Biochemist: The target is a WXG100 family type VII secretion target from Cryobacterium: MEDLDWLGSPGHTEHLAALRSQRRRLLGLTEDIREVQRRLAGLDPSEFWRGGAQRAYRDRIQEIVHELRRVLVYLTEAQEQIERTIRQLEAEQ

The starting binder is a nanobody, numbered sequentially: QVQLQESGGGLVQAGGSLRLSCKASGITVSSNLMTWYRQAPGKERELVALIFSERLALTVDSVKGRFTISRDNVQNTVYLEMNNLKPEDTAVYYCNALDLKTGADYWGQGTQVTVSS

Folding the sequences together gives this model.
């Protein structure tokens, strides 16, 4: 009784596919952030370290690095939440 | 010769919207880390938004949900869409390009945004 109601809910399948797509997007964004962090770390400070103008340059780079670290924290939390939700939905199928 | 030219600033009432543009020449926006900064009277210049790729576009917490950064690689232009503007958003807005291979950076001359209450 009600076996037909259980024959693949379209809502579960579409929701799971959307979550898996979002997981891939978050992983790609994490990859992009780490690439920018690597490139910023590879800049040669000796080419820019002269006087007050060079200190201002370094401060701007550090501000960017700080914002990227904050975003990585949020992404890690979001990825863990998406993983939990995907596992829940997979266990219900 | 590298030039960044901001436009789109002006006077707007609180709750209004503006779209700033930063047209680049001498560099390509897709090959640089593009950022918007702002400086209010009596305050230090602060980071507002950055874009590295179509995936990596972000804004700082104080403008999250109201501002969006984007770019058009064909027009070689970066945009800052500003919605639900508040008097505290009043500032000169500056576009910056940072070449992540060399560390060279470039600034525009800025565009004034004034939000009246």
């Amino acid at each position: 009784m009600e076996d037909l109601d259980w024959l693949g809910s379209p809502g579960h399948t579409e929701h799971l596919a959307a979550l898996r797509s979002q997981r891939r997007r978050l992983l790609g964004l994490t990859e992009d952030i780490r690439e920018v962090q690597r490139r910023l770390a590879g800049l040669d400070p000796s080419e820019f370290w002269r006087g007050g103008a060079q200190r201002a340059y370094r401060d701007r780079i550090q501000e960017i690095v700080h914002e990227l670290r904050r975003v990585l924290v949020y992404l890690t939390e979001a990825q863990e939440q998406i993983e939990r939700t995907i596992r829940q939905l997979e266990a219900e199928q | 010769q590298v030039q960044l030219q901001e436009s789109g600033g002006g006077l707007v009432q609180a709750g209004g919207s503006l779209r700033l543009s930063c047209k680049a020449s001498g560099i390509t926006v897709s090959s640089n880390l593009m950022t918007w900064y702002r400086q209010a009277p009596g305050k230090e210049r602060e980071l507002v938004a950055l874009i590295f790729s179509e995936r990596l576009a972000l804004t700082v917490d104080s403008v999250k949900g109201r501002f969006t950064i984007s770019r058009d690689n064909v027009q070689n232009t970066v945009y800052l869409e500003m919605n639900n503007l508040k008097p505290e958003d009043t500032a000169v807005y500056y576009c910056n390009a940072l070449d992540l291979k060399t560390g060279a950076d470039y600034w525009g001359q800025g565009t004034q945004v004034t939000v009246s209450s």

Structural biologist: All the structures and binding effects here are computed, not measured.

Biochemist: The first step pairs S53F with L100F. Binder S53 hydrogen-bonds to target D32, and binder L100 rests against target V36, R39 and L40. Would the complex be more or less stable?

Structural biologist: Far less stable, by prediction, so the starting design remains our reference. No reliable binding pose emerges. Phenylalanine cannot make serine's hydrogen bond and may crowd either site, but the two effects can't be separated.

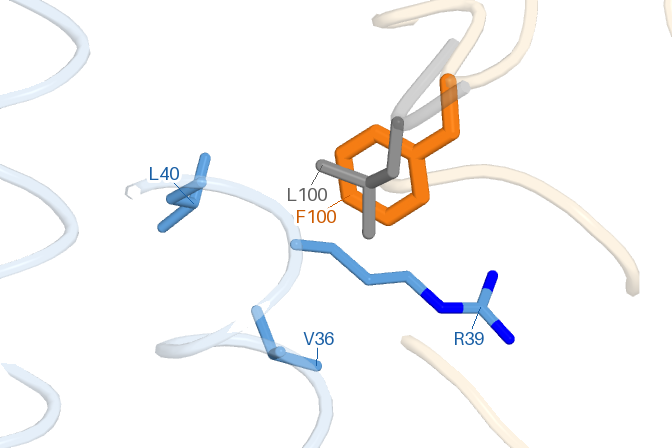
L100F, overlaid on the reference pose near target V36, R39 and L40, with the old side chain gray, the new one orange and target residues blue. Dashes in these pictures mark polar contacts in a single prediction; only those that persist from model to model count as bonds in the text.

Biochemist: Binder T35, in CDR1, only grazes target I64. Does T35A make the binder stickier?

Structural biologist: No, it is predicted to be less sticky, and we keep threonine. Where the variant sits is uncertain. So faint a contact hardly explains the loss; perhaps threonine supports the binder's own structure.

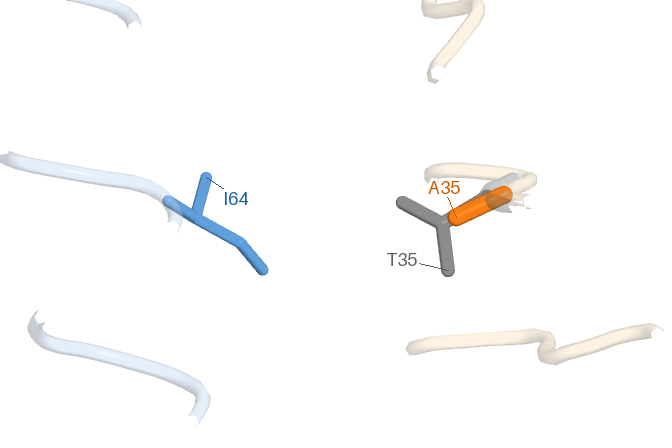
T35A beside target I64.

Biochemist: Binder L56, in CDR2, lies against target L29, D32 and I33. Is L56I together with L100F an upgrade?

Structural biologist: No, it's a large predicted downgrade, with no dependable pose. Isoleucine branches closer to the backbone and may fit poorly. L100F is common to both heavy losses, which makes it suspect without proving it responsible.

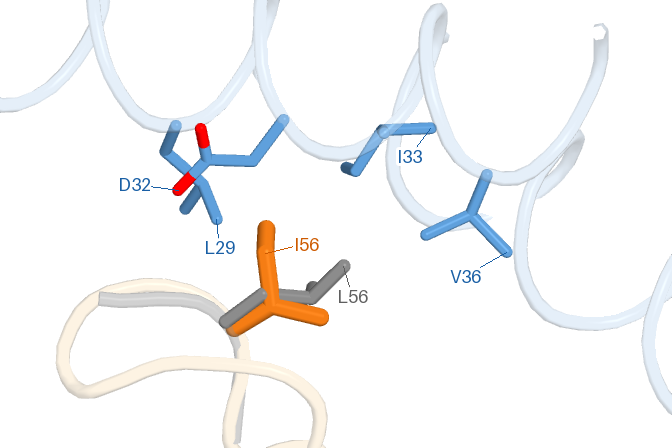
L56I, overlaid on the reference pose near target L29, D32, I33 and V36.

Biochemist: Binder D99, in CDR3, has no steady contact with the target. Is D99N worse at binding than the reference?

Structural biologist: No, they're predicted to be comparable, and the reference stands. Asparagine just brushes target L43, so the charge here seems to matter little.

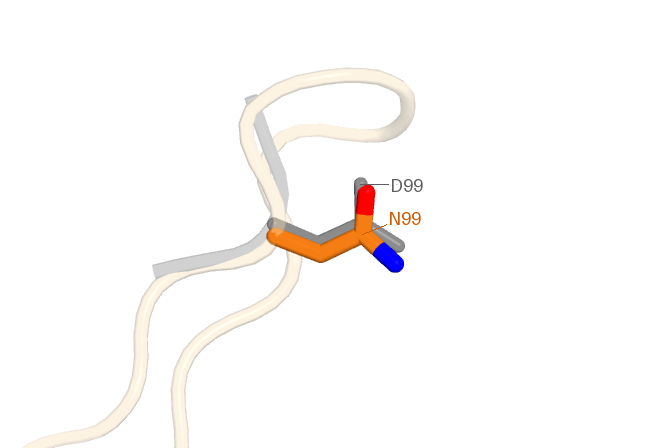
D99N, with no target residue close enough to draw.

Biochemist: Binder F52, in CDR2, packs against target V36. If F52L went in with L100Y, replacing the leucine by target V36, R39 and L40, would the complex be more or less stable?

Structural biologist: Much less stable in the model, so neither is kept. The variant has no convincing pose. Losing a ring at 52 could leave a gap, while adding one at 100 could cause crowding.

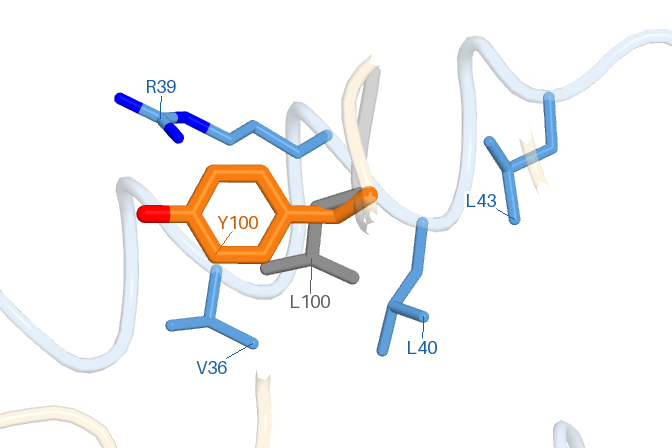
L100Y, overlaid on the reference pose near target V36, R39, L40 and L43.

Biochemist: Next are F52Y, at that same contact with target V36, and D105A. Binder D105, in CDR3, leans on target Y57 and forms a salt bridge with target R60. Is this binder stickier?

Structural biologist: Yes, it is predicted to be stickier, and it becomes the reference with both mutations. Y52 keeps target V36, adds packing on E35 and hydrogen-bonds to R39. A105 still touches target Y57 but gives up the salt bridge. Elsewhere, binder L56 picks up target L68, binder L47 loses its backbone hydrogen bond to target E63, and binder L47 and V60 come away from target E67. Tyrosine's hydroxyl plausibly suits the charged residues beside V36, though neither mutation can take sole credit.

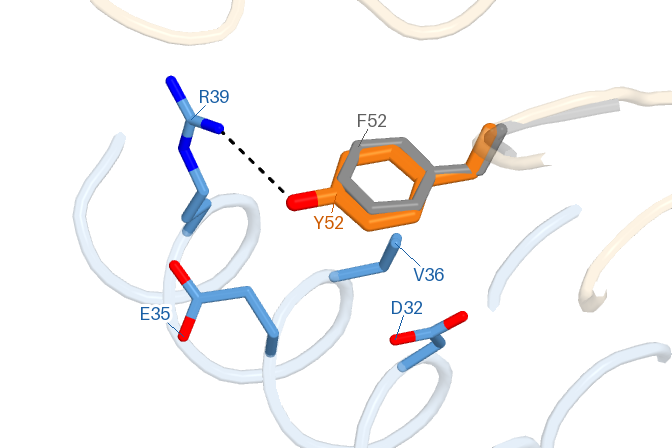
F52Y among target D32, E35, V36 and R39.

Biochemist: In CDR2, S53 hydrogen-bonds to target D32, while R55 packs against target G28 and D32 and forms salt bridges with E31 and D32. Is S53G plus R55K an upgrade?

Structural biologist: No, the prediction is a steep downgrade, without a trustworthy pose. Glycine removes the hydroxyl, and lysine, though positive, lacks arginine's broad, forked tip. Either might loosen the hold on this acidic patch.

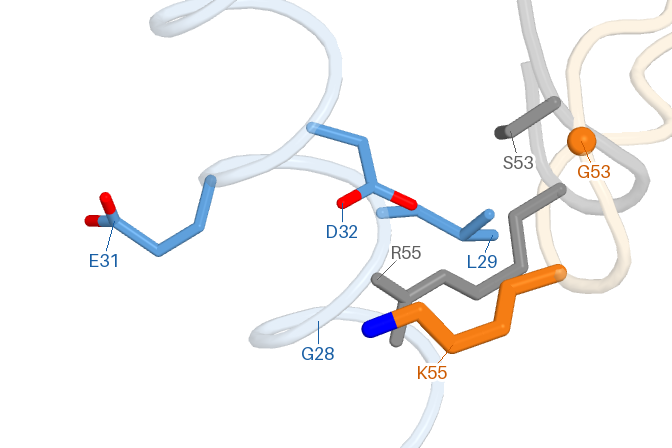
R55K and S53G near target G28, L29, E31 and D32.

Biochemist: Binder K101, in CDR3, only skims target R39 and L43. Is K101F worse at binding?

Structural biologist: No, the two are comparable in the model, so lysine stays. Phenylalanine skims the same residues. Binder L100 gains packing on target V36 while binder Y52 loses it on target E35. The ring apparently finds little to grip.

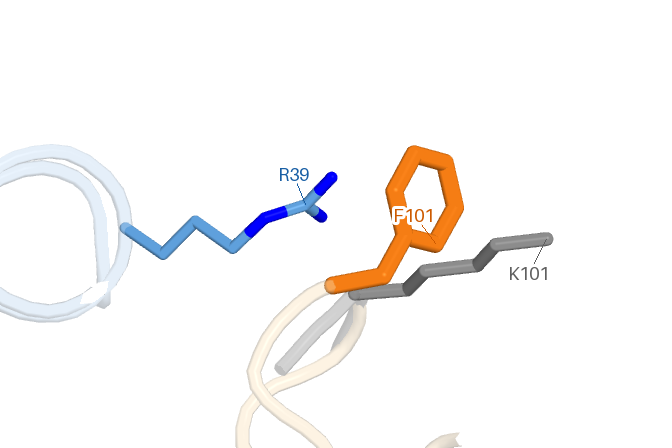
K101F beside target R39.

Biochemist: Now R55S and L100W. Binder R55 holds target E31 and D32, and binder L100 lies against target R39 in this reference. Would the complex be more or less stable?

Structural biologist: Far less stable, as computed, with no settled pose. Serine cannot form the salt bridges, and tryptophan may be too bulky. Either could account for it, and both are dropped.

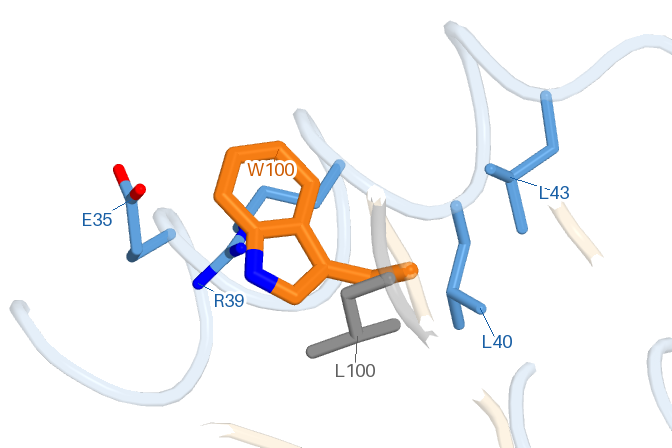
L100W, overlaid on the reference pose near target E35, R39, L40 and L43.

Biochemist: Binder L58, in CDR2, rests on target V71. Does L58I make the binder stickier?

Structural biologist: No, it is expected to be less sticky, so leucine stays. Isoleucine still rests on target V71, and the contacts don't explain the difference. The shape of the branching may matter.

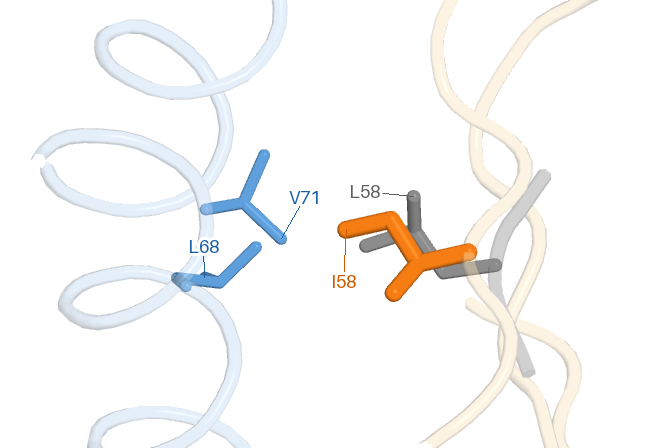
L58I near target L68 and V71.

Biochemist: Binder L56 now touches target L29, D32, I33 and L68. Is L56G an upgrade?

Structural biologist: No, it's a major predicted downgrade, and no reliable pose remains. This mutation comes alone, so the loss belongs to position 56. Glycine probably leaves a largely hydrophobic patch uncovered and may make the loop floppier.

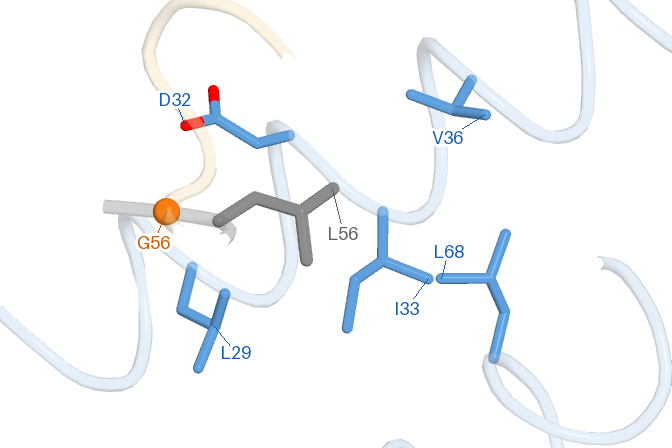
L56G, overlaid on the reference pose near target L29, D32, I33, V36 and L68.

Biochemist: Binder L33, in CDR1, packs against target I64, and binder A104, in CDR3, grazes target F48. Is the variant with L33A and A104V worse at binding?

Structural biologist: Yes, far worse by prediction, and its placement is uncertain. Alanine may fall short of target I64, or valine may disturb CDR3; the pair doesn't tell us which.

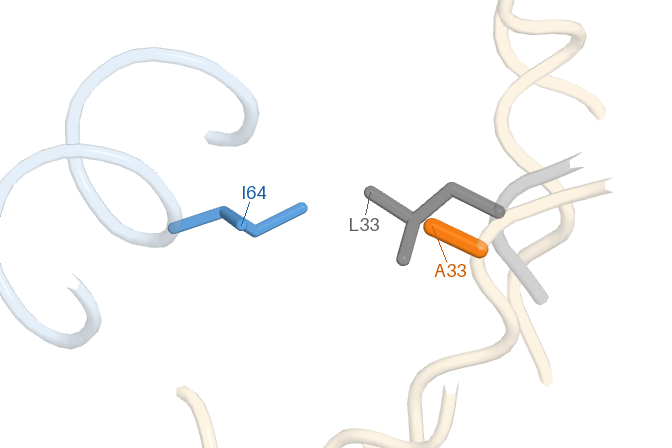
L33A beside target I64.

Biochemist: What about L33F, at that I64 contact, with D99S, where the binder's aspartate now brushes target L43? Would the complex be more or less stable?

Structural biologist: Much less stable, the model says, again without a credible pose. Since D99N was tolerated, I suspect the larger ring at 33, but serine could contribute. The reference is unchanged.

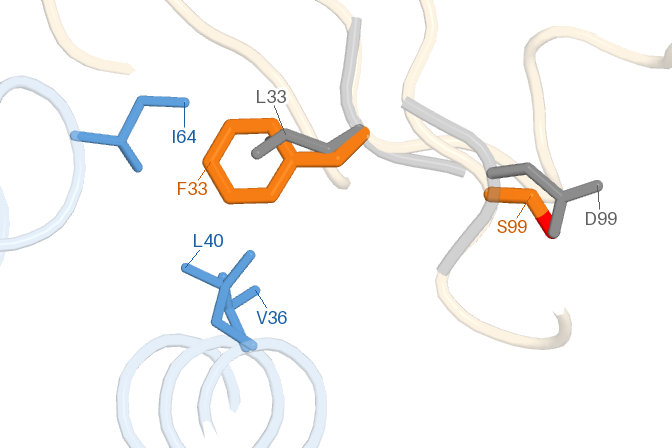
L33F and D99S, overlaid on the reference pose near target V36, L40 and I64.

Biochemist: Back to binder K101, with its faint touch on target R39 and L43. Does K101D make the binder stickier?

Structural biologist: Yes, it is predicted to be stickier, and it joins F52Y and D105A in the new reference. D101 forms a salt bridge with target R39. Binder L47 also regains target E67, while binder L56 loses target L68. Swapping lysine for phenylalanine made little difference, so the gain probably comes from supplying an opposite charge, beyond just removing a like one.

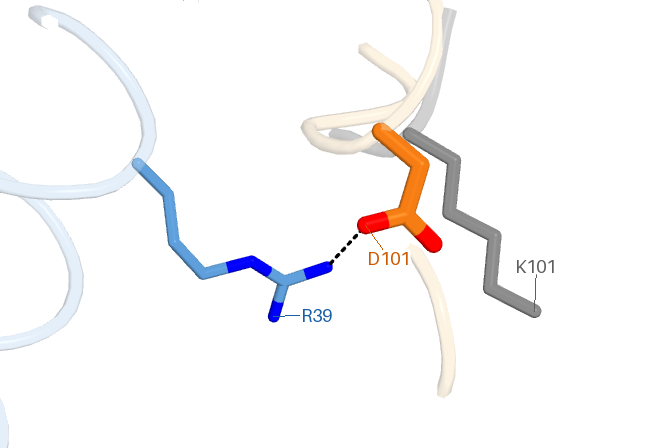
K101D beside target R39.

Biochemist: Binder R55 now hydrogen-bonds to the backbone of target G28 as well as bridging E31 and D32. Binder G103, in CDR3, makes a backbone hydrogen bond to target Y57. Is R55L plus G103F an upgrade?

Structural biologist: No, it's a large computed downgrade, with no dependable pose. Leucine cannot make arginine's polar contacts, and a ring in place of glycine may distort the loop. We can't divide the blame.

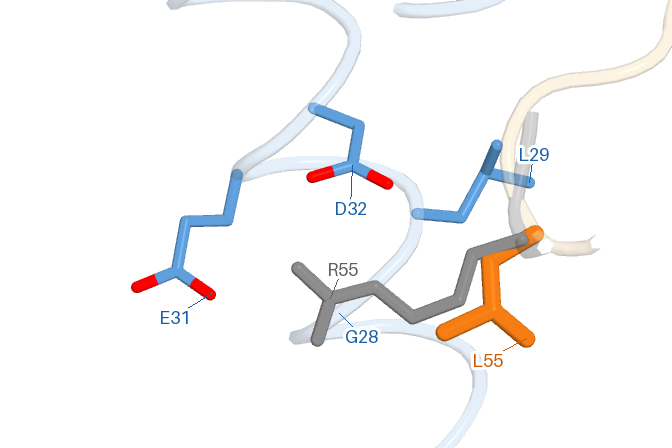
R55L, overlaid on the reference pose near target G28, L29, E31 and D32.

Biochemist: Binder Y52 packs against target E35 and V36, and now hydrogen-bonds to both E35 and R39. Is Y52T worse at binding?

Structural biologist: Yes, it is predicted to be far worse, with no convincing pose, so tyrosine stays. Threonine has a hydroxyl too, but presumably lacks the reach and broad face to use it here.

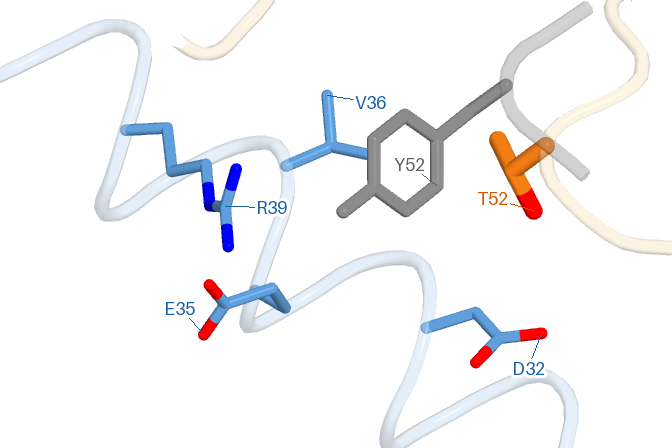
Y52T near target D32, E35, V36 and R39.

Biochemist: And if L33F went in alone, replacing the binder leucine against target I64, would the complex be more or less stable?

Structural biologist: Far less stable, by prediction, so leucine stays. Phenylalanine keeps target I64 and adds V36, so the contacts don't explain the loss. The ring may strain the surrounding packing, and it could have been enough to cause the earlier loss alongside D99S.

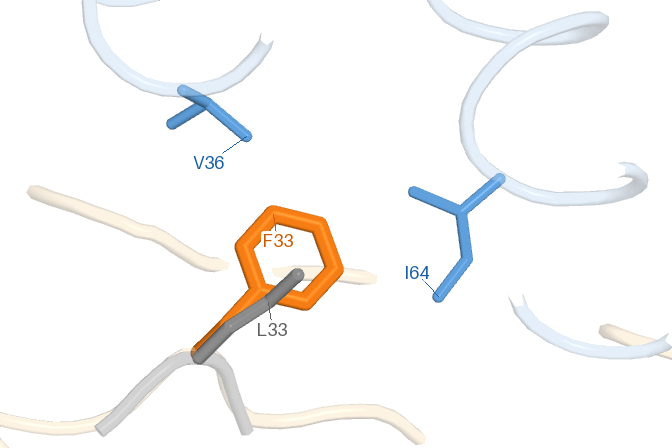
L33F near target V36 and I64.

Biochemist: Which design is best overall?

Structural biologist: The one carrying F52Y, K101D and D105A. It is predicted to bind far better than the start, with a confidently modelled interface. Its sequence is: QVQLQESGGGLVQAGGSLRLSCKASGITVSSNLMTWYRQAPGKERELVALIYSERLALTVDSVKGRFTISRDNVQNTVYLEMNNLKPEDTAVYYCNALDLDTGAAYWGQGTQVTVSS

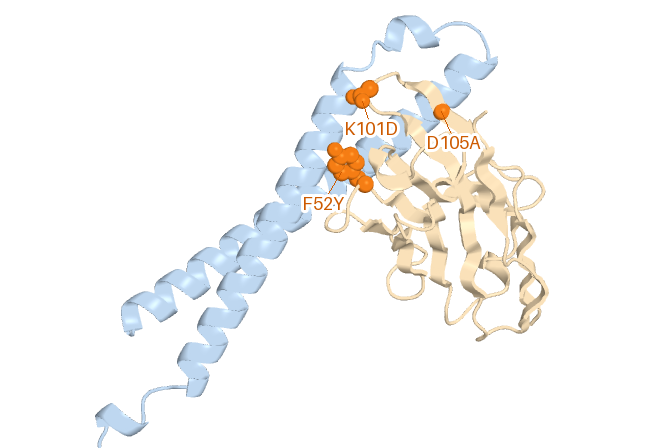
The whole final complex, with the target pale blue, the binder pale orange and the side chains that differ from the start as orange spheres.

Biochemist: So what does this target want from a binder?

Structural biologist: The predictions favor close-fitting hydrophobic side chains on its helices, with matched polar partners alongside. That means leucine at binder 33 for target I64, at 56 for target L29 and I33, and at 58 for target V71. Around target R39, they favor a long, hydroxyl-tipped tyrosine at binder 52 and an acidic aspartate at 101.

Binder S53 and R55 serve the acidic patch at target E31 and D32, binder L100 covers target R39 and L40, and binder G103 bonds to target Y57. All look worth keeping, though they were only changed in paired mutations. Alanine is acceptable at binder 105, at least alongside Y52. Binder L98 on target Y57 and I61, Y37 and W107 on target R60, L47 on target E67, and D61 bridging target R70 complete the interface but were never varied.

The predictions argue against shrinking binder 52 or 56, putting phenylalanine at 33 or isoleucine at 58, and, less certainly, placing an aromatic ring at 100 or replacing R55.